# Side-chain changes in a minibinder against RsfS

The binder covers a mixed surface of the ribosomal silencing factor RsfS from the Terrabacteria group: strands bearing charged and hydrophobic residues, a loop presenting tyrosine and leucine, and aromatic rings on helical segments. All structures and outcomes here are computed predictions, and binding has not been measured.

Target sequence: MTKSDLQIEHQSNPPTDNVNRPFDSKELAFIIADAADDRKGTDIKILDVSELSYLADYFVIITGFSVPQLRAISVSIEGKVNDQMGIEPMRVEGKGEGNWILHDYGDVIAHILLPEAREYYGLEAFWGRATTIDNHEWMSDNEQ

Starting binder, 87 residues: SLKEKIEKALDKMMKEVAKENKVKPSKPNYSTYVVTLLHQAMELAIDEVLKDVKDEKERKEIKAYHRKYRRKNFDKLKKKFIEYLAQ

A model of the two together, with the target as the first chain:
């Protein structure tokens, strides 16, 4: 029973959302968006997919304009989410090449893309029936 | 069983998605695109399992089980999906 502590604890730390009020996935999406804004991410969209997707409740889609900026956004997200919620992503994909980085937090999935990749892969069009969260719900007053 | 239904649907959808979306490891964004396609296969699989389930309580239970199953088995599913992409 306890022997399954084999973990690779440091990276494989899954969401600890046990039954009782572990994380509000909307709050997580807002923190992700705020972290991206800290590093000048643009055209940030939070899509409420909780009625359309069986995998996630929110997608956060973020544009950056260079590979180094996408990596900086990615680092900012990991750091702020860890600092404010104590969780790490279940996985991060694309850091090596860096022109499309994915952060999988389970109930929230973030995509960080260059503009050309954002248009080419069409993630937003596929989820076009999703409700977009108004920027005012997550943006600070001094950044409007 | 529910586990067997989900595994069968996942295997089916991963094969179909891999057929429709050939992508080579040398292409830009391969790692991210593979995971994105796998997520699509997972969405299709749960649709398949739920298509004949009308009871809302049962649908909620199946959705919850599917989320736990994919989180626990993600690496295994990804490895298998990559094998299908290579065929």
């Amino acid at each position: 029973m306890t022997k399954s502590d084999l973990q690779i604890e440091h990276q494989s730390n899954p969401p600890t959302d046990n039954v009782n009020r572990p994380f509000d996935s909307k709050e997580l999406a807002f923190i992700i968006a705020d972290a991206a804004d800290d590093r000048k991410g643009t055209d940030i969209k939070i899509l409420d997919v909780s009625e359309l997707s069986y995998l996630a409740d929110y997608f956060v889609i973020i544009t950056g304009f260079s590979v180094p900026q996408l990596r900086a956004i990615s680092v900012s997200i990991e750091g702020k989410v860890n600092d404010q919620m104590g969780i790490e992503p279940m996985r991060v994909e694309g850091k090596g090449e860096g022109n499309w980085i994915l952060h999988d937090y389970g109930d929230v999935i973030a995509h960080i893309l260059l503009p050309e990749a954002r248009e080419y892969y069409g993630l937003e069009a596929f989820w076009g029936r999703a409700t977009t969260i108004d920027n005012h719900e997550w943006m600070s007053d001094n950044e409007q | 069983s529910l586990k067997e239904k989900i595994e069968k649907a996942l295997d089916k959808m991963m094969k179909e998605v891999a057929k429709e979306n050939k992508v080579k490891p040398s292409k830009p964004n391969y790692s991210t695109y593979v995971v994105t396609l796998l997520h699509q296969a997972m969405e299709l699989a749960i649709d398949e399992v739920l298509k004949d389930v009308k009871d809302e309580k049962e649908r909620k239970e199946i959705k919850a089980y599917h989320r736990k199953y994919r989180r626990k088995n993600f690496d295994k599913l990804k490895k298998k999906f990559i094998e299908y992409l290579a065929q």

Each trial changes one binder residue in the incumbent, the best design so far. A change is carried forward only if it improves on that design.

## Trial 1: K27→F

Binder K27 sits in a loop, with no lasting target contact. What does phenylalanine do there?

Prediction: Predicted binding is about the same. The ring finds no steady partner either.

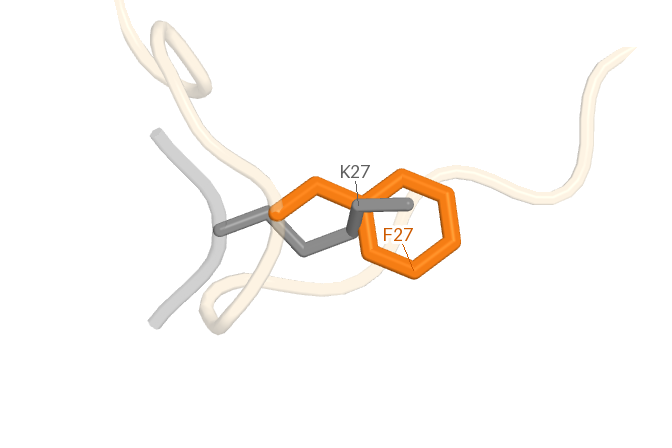
K27→F, with the old side chain gray and the new one orange; target residues, blue in close-ups, are too distant to appear. Throughout, dashed lines are the polar contacts of just the one model drawn; the text follows the consensus of the predictions, so the two can differ.

## Trial 2: R71→N

On binder helix 3, R71 touches target M90 and forms a salt bridge with target D107. How does asparagine compare?

Prediction: Modelled binding hardly moves. N71 keeps the M90 contact, while its bridge and those of binder R70 and D75 disappear, suggesting that these charge pairs contribute little.

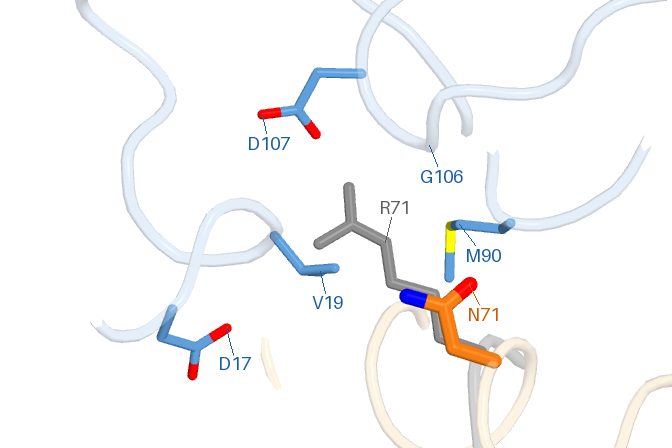
R71→N beside target M90, G106 and D107.

## Trial 3: T32→V

On binder helix 2, T32 rests against target W100 and L102 and hydrogen-bonds to the W100 backbone. What if valine replaces its hydroxyl with a methyl?

Prediction: The model shows similar binding. V32 touches both residues and target E93. Its similar shape may offset the loss of hydrogen bonds here and at binder S31.

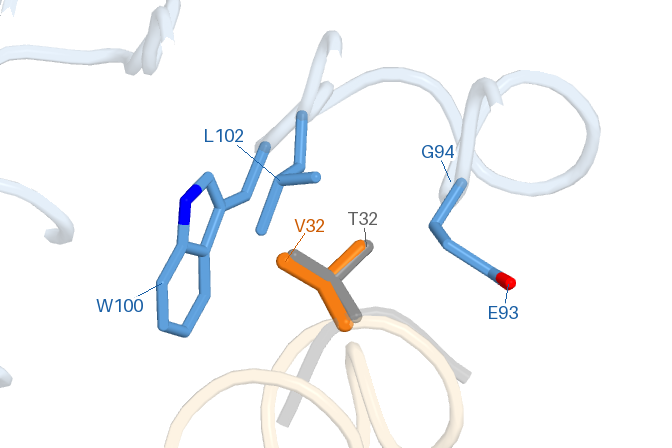
T32→V with target E93, W100 and L102.

## Trial 4: T32→R

What happens when long, positive arginine takes binder T32's place against target W100 and L102?

Prediction: Predicted binding is weaker. R32 keeps the backbone hydrogen bond and gains a salt bridge to target E97, but leaves L102, and binder N29 and S31 lose hydrogen bonds. Its bulk probably disturbs the local fit.

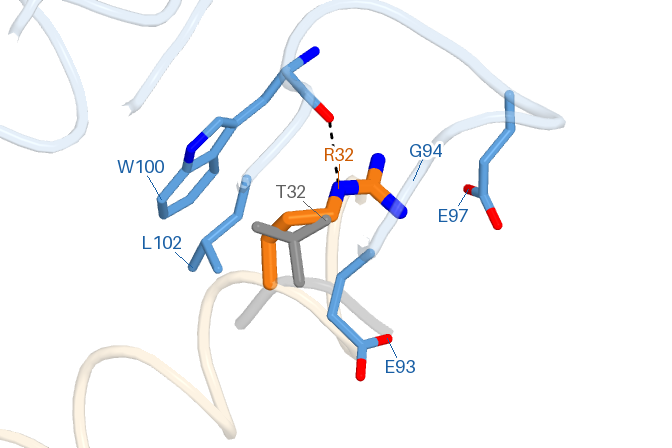
T32→R among target E93, E97, W100 and L102.

## Trial 5: T36→I

Binder T36, on helix 2, leans on target W100. How does the more hydrophobic isoleucine fare?

Prediction: The change weakens computed binding. I36 touches target W100 and Y121, but the binder shifts and its N29 loses a backbone hydrogen bond to target E97. A larger branched side chain may be awkward here.

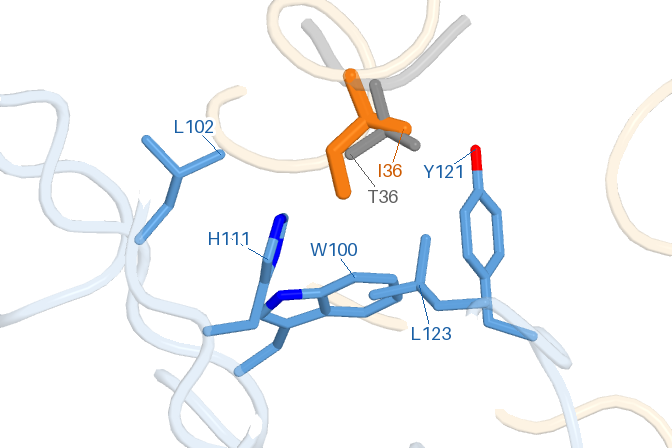
T36→I near target W100, L102 and Y121.

## Trial 6: D75→Y

Binder D75, on helix 3, pairs with the positive charge of target R91. What follows from putting tyrosine there?

Prediction: Expected binding stays level. Y75 makes no stable target contact, so the salt bridge appears dispensable.

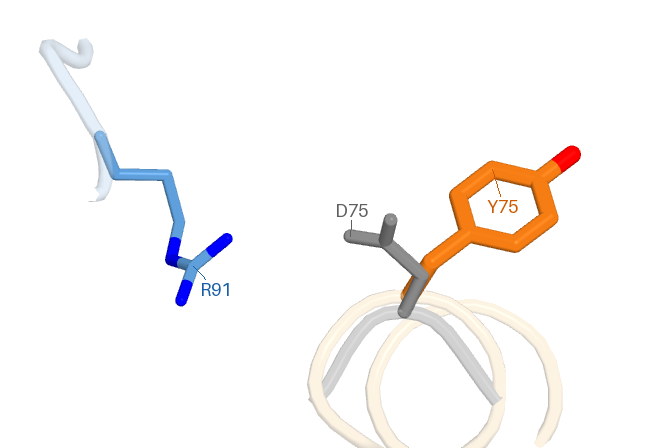
D75→Y with target R91.

## Trial 7: Y33→T

The ring of binder Y33, on helix 2, lies against target W100 and Y121. What does the smaller threonine do?

Prediction: There is little difference in predicted binding. T33 only grazes those rings, and the contacts do not explain why this loss is tolerated.

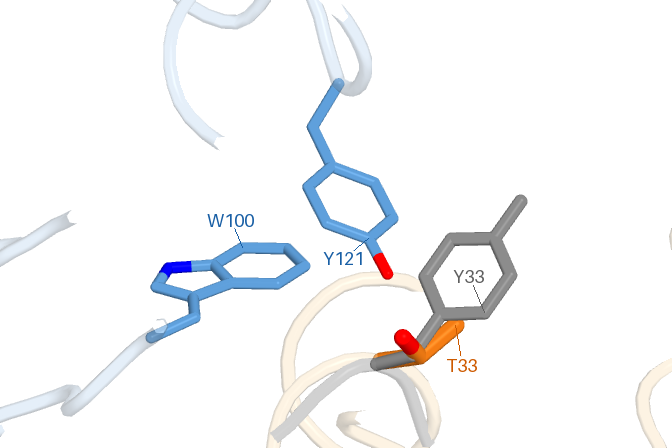
Y33→T facing target W100 and Y121.

## Trial 8: T32→L

Binder T32 contacts target W100 and L102. How does leucine, larger but uncharged, compare?

Prediction: Modelled binding is weaker. L32 meets target E93, G94 and W100, but loses L102 and the backbone hydrogen bond. Together with valine and arginine, this points to a size limit.

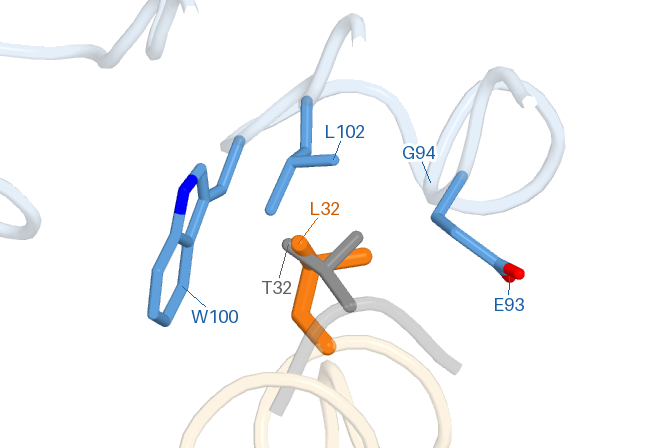
T32→L beside target E93, G94, W100 and L102.

## Trial 9: V35→K

Binder V35, on helix 2, sits against target E93 and L102. What is the effect of lysine?

Prediction: Predicted binding is far weaker. K35 still touches E93 but loses L102 and brings its positive charge close to target R91. Repulsion and lost hydrophobic contact are the likely causes.

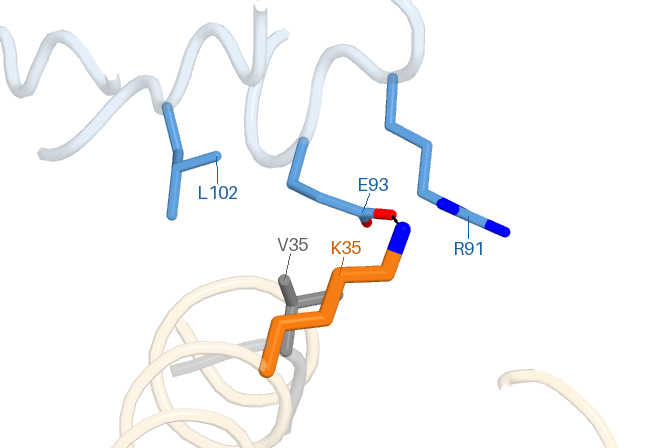
V35→K with target R91, E93 and L102.

## Trial 10: T36→K

What does lysine do in place of binder T36, which touches target W100?

Prediction: Computed binding is essentially unchanged. K36 keeps W100 and reaches target L123. Its flexible, unbranched chain may adapt where isoleucine cannot.

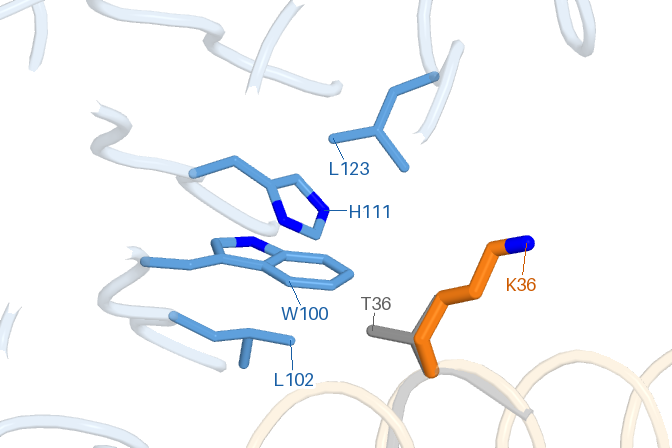
T36→K near target W100, H111 and L123.

## Trial 11: R70→Y

Binder R70, on helix 3, touches target L55, forms a salt bridge with target D104 and hydrogen-bonds to the target G106 backbone. How does tyrosine fare?

Prediction: Predicted binding is stronger, and this variant becomes the incumbent. Y70 keeps only the L55 contact, while binder R71 gains a hydrogen bond to the L55 backbone and binder H39 reaches target F59. A ring may suit the hydrophobic leucine well enough to outweigh the lost polar contacts.

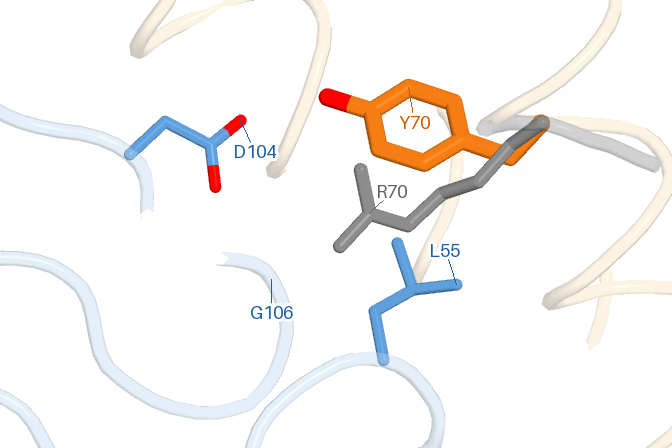
R70→Y beside target L55, D104 and G106.

## Trial 12: T32→V

In the incumbent carrying Y70, T32 still touches target W100 and L102 and bonds to the W100 backbone. What does valine do in this setting?

Prediction: This time modelled binding is weaker. V32 again adds target E93 and gives up the hydrogen bond, but now binder N29, V35 and T36 also lose contacts. The value of threonine's hydroxyl seems to depend on the surrounding interface.

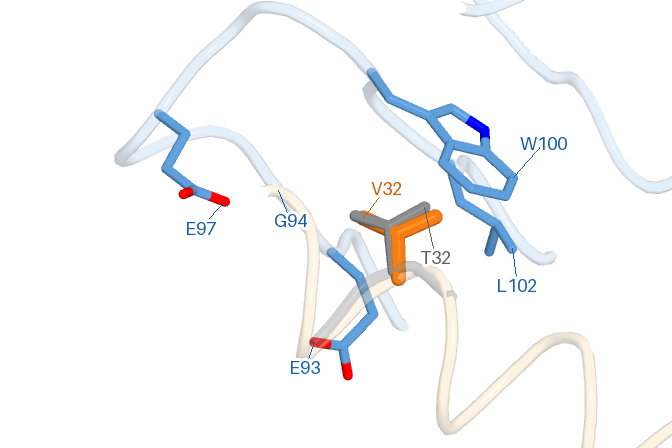
T32→V among target E93, E97, W100 and L102.

## Trial 13: R59→A

Binder R59, on helix 3, just brushes target Y54. What if it is trimmed to alanine?

Prediction: Expected binding is much as before. A59 has no steady target contact, and the arginine probably adds little.

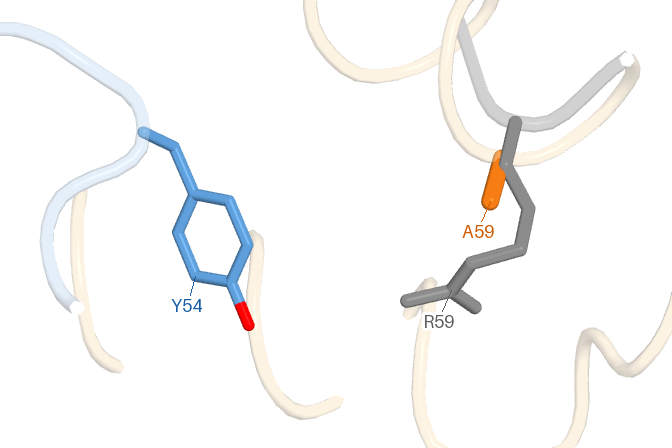
R59→A with target Y54.

## Trial 14: R67→L

Binder R67, on helix 3, engages the target through a hydrogen bond to the Y54 backbone, contact with L55 and a salt bridge to D107. How does leucine compare?

Prediction: The two are about equal in predicted binding. L67 retains only the L55 contact, suggesting that nonpolar contact is sufficient here.

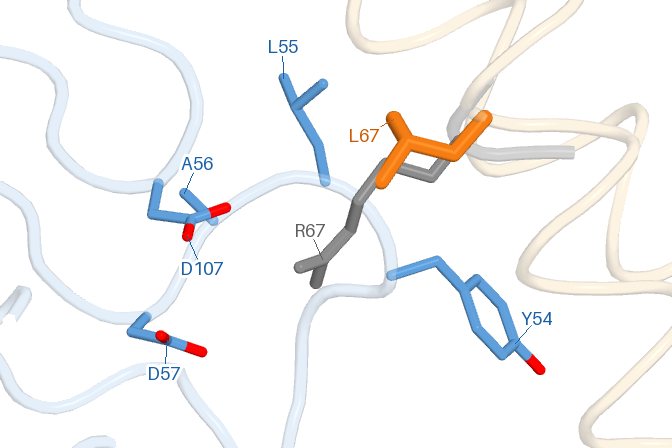
R67→L near target Y54, L55 and D107.

## Trial 15: I46→G

Binder I46, on helix 2, rests against target Y54. What happens when glycine removes the side chain?

Prediction: Computed binding is stronger, so G46 joins Y70 in the incumbent. Glycine only skims Y54, while binder K63 and R67 gain hydrogen bonds to the backbones of target E51 and A56, respectively. Although glycine usually destabilizes helices, the freed space may let this target loop settle against the binder.

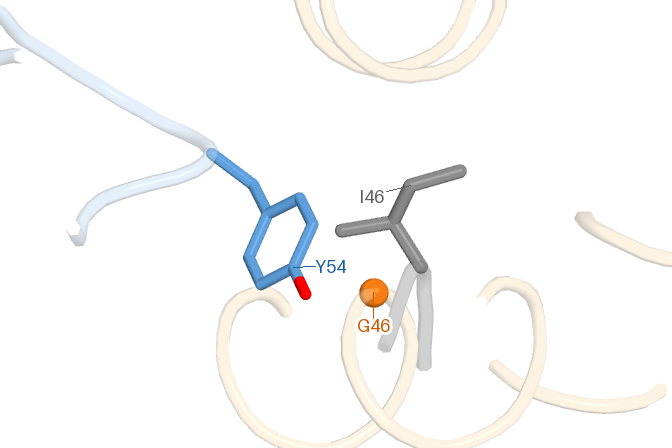
I46→G facing target Y54.

## Trial 16: H39→E

Binder H39, on helix 2, contacts target L55. What does negatively charged glutamate do?

Prediction: Modelled binding holds steady. E39 keeps L55 but sits near the like charge of target D104. Rearranged hydrogen bonds elsewhere may offset any repulsion.

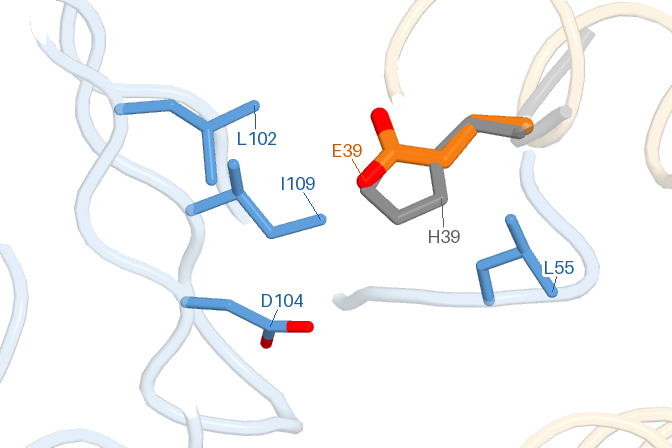
H39→E with target L55, L102 and D104.

## Trial 17: K27→D

Binder loop residue K27 still has no regular partner on the target. How does aspartate fare?

Prediction: The change strengthens predicted binding and is carried forward. D27 makes only glancing contact with target Y121, but binder N29 exchanges its hydrogen bond to target E97 for bonds to target N99 and Y121. Phenylalanine makes no difference in the starting design, so aspartate may help position the loop, beyond simply removing a positive charge.

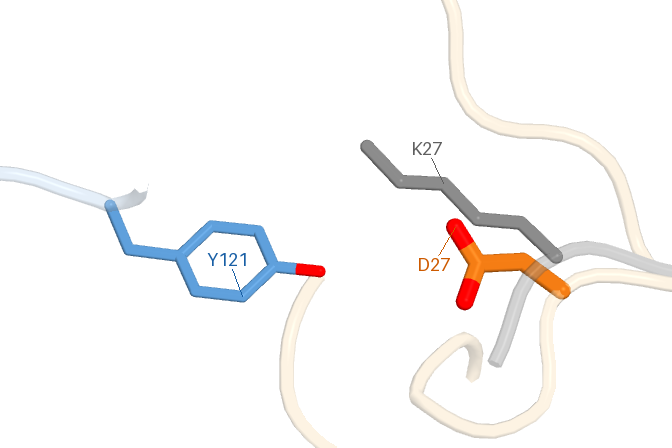
K27→D near target Y121, with the old binder laid onto the new pose.

## Trial 18: E43→M

Binder E43, on helix 2, touches target L55, F126 and W127 and hydrogen-bonds to target S53 and the Y54 backbone. What does methionine do?

Prediction: Expected binding is comparable. M43 keeps F126 and W127 without the hydrogen bonds. New bonds from binder D27 and S31 may compensate.

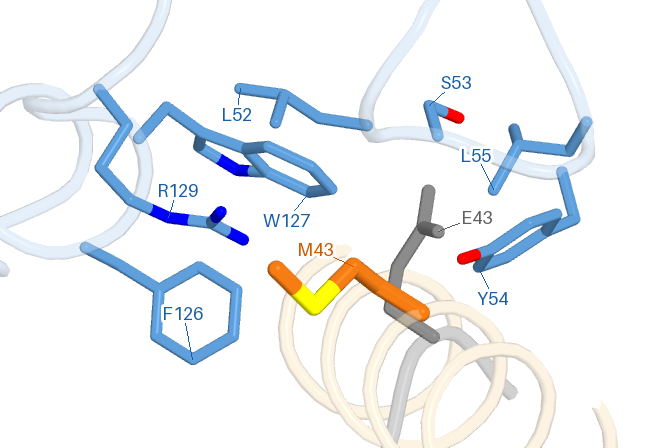
E43→M among target S53, Y54, F126 and W127.

## Trial 19: E4→L

Binder E4, on helix 1, makes no sustained target contact. What is the effect of leucine?

Prediction: Computed binding remains about the same, probably because L4 also stays outside the interface.

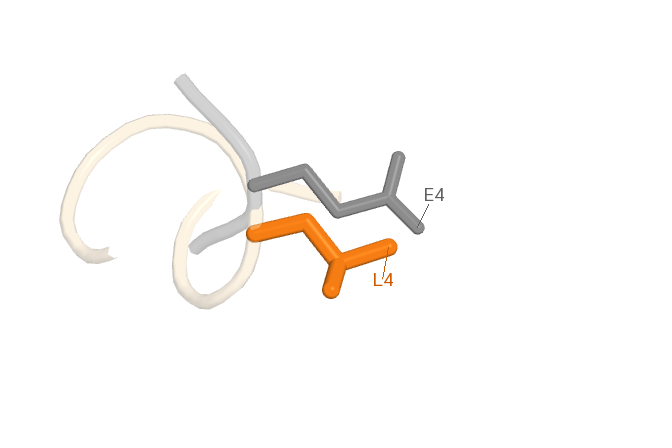
E4→L, with no target residue close enough to draw.

## The design with K27→D, I46→G and R70→Y

The best design overall is the incumbent from trial 17. With these three changes, its predicted binding is far stronger than that of the starting binder, and its interface is modelled with confidence.

Final sequence: SLKEKIEKALDKMMKEVAKENKVKPSDPNYSTYVVTLLHQAMELAGDEVLKDVKDEKERKEIKAYHRKYYRKNFDKLKKKFIEYLAQ

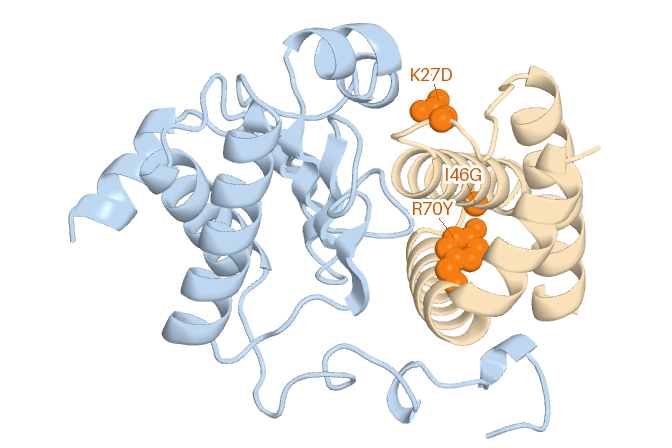
The final complex, with the target pale blue, the binder pale orange and the side chains that differ from the start as orange spheres.

## What RsfS wants from a binder

The predictions favor a binder that spans two patches. At the target loop bearing Y54 and L55, they prefer tyrosine to arginine at binder position 70 and glycine to isoleucine at 46. Binder positions 39, 43 and 67 also line this patch, and each accepts a replacement that keeps some nonpolar contact.

Around target W100 and L102, they favor a small side chain at binder position 32, ideally threonine with its hydrogen bond to the target backbone. Uncharged valine suits binder position 35, and either threonine or lysine serves at 36. Aspartate at 27 is favored, possibly because it helps binder N29 bond to target N99 and Y121.

The changes to avoid, according to the predictions, are arginine or leucine at binder position 32, valine there once Y70 is present, isoleucine at 36 and above all lysine at 35, close to target R91. The salt bridges tested along binder helix 3 appear expendable, so fit at the two patches seems to matter more than preserving every charge pair.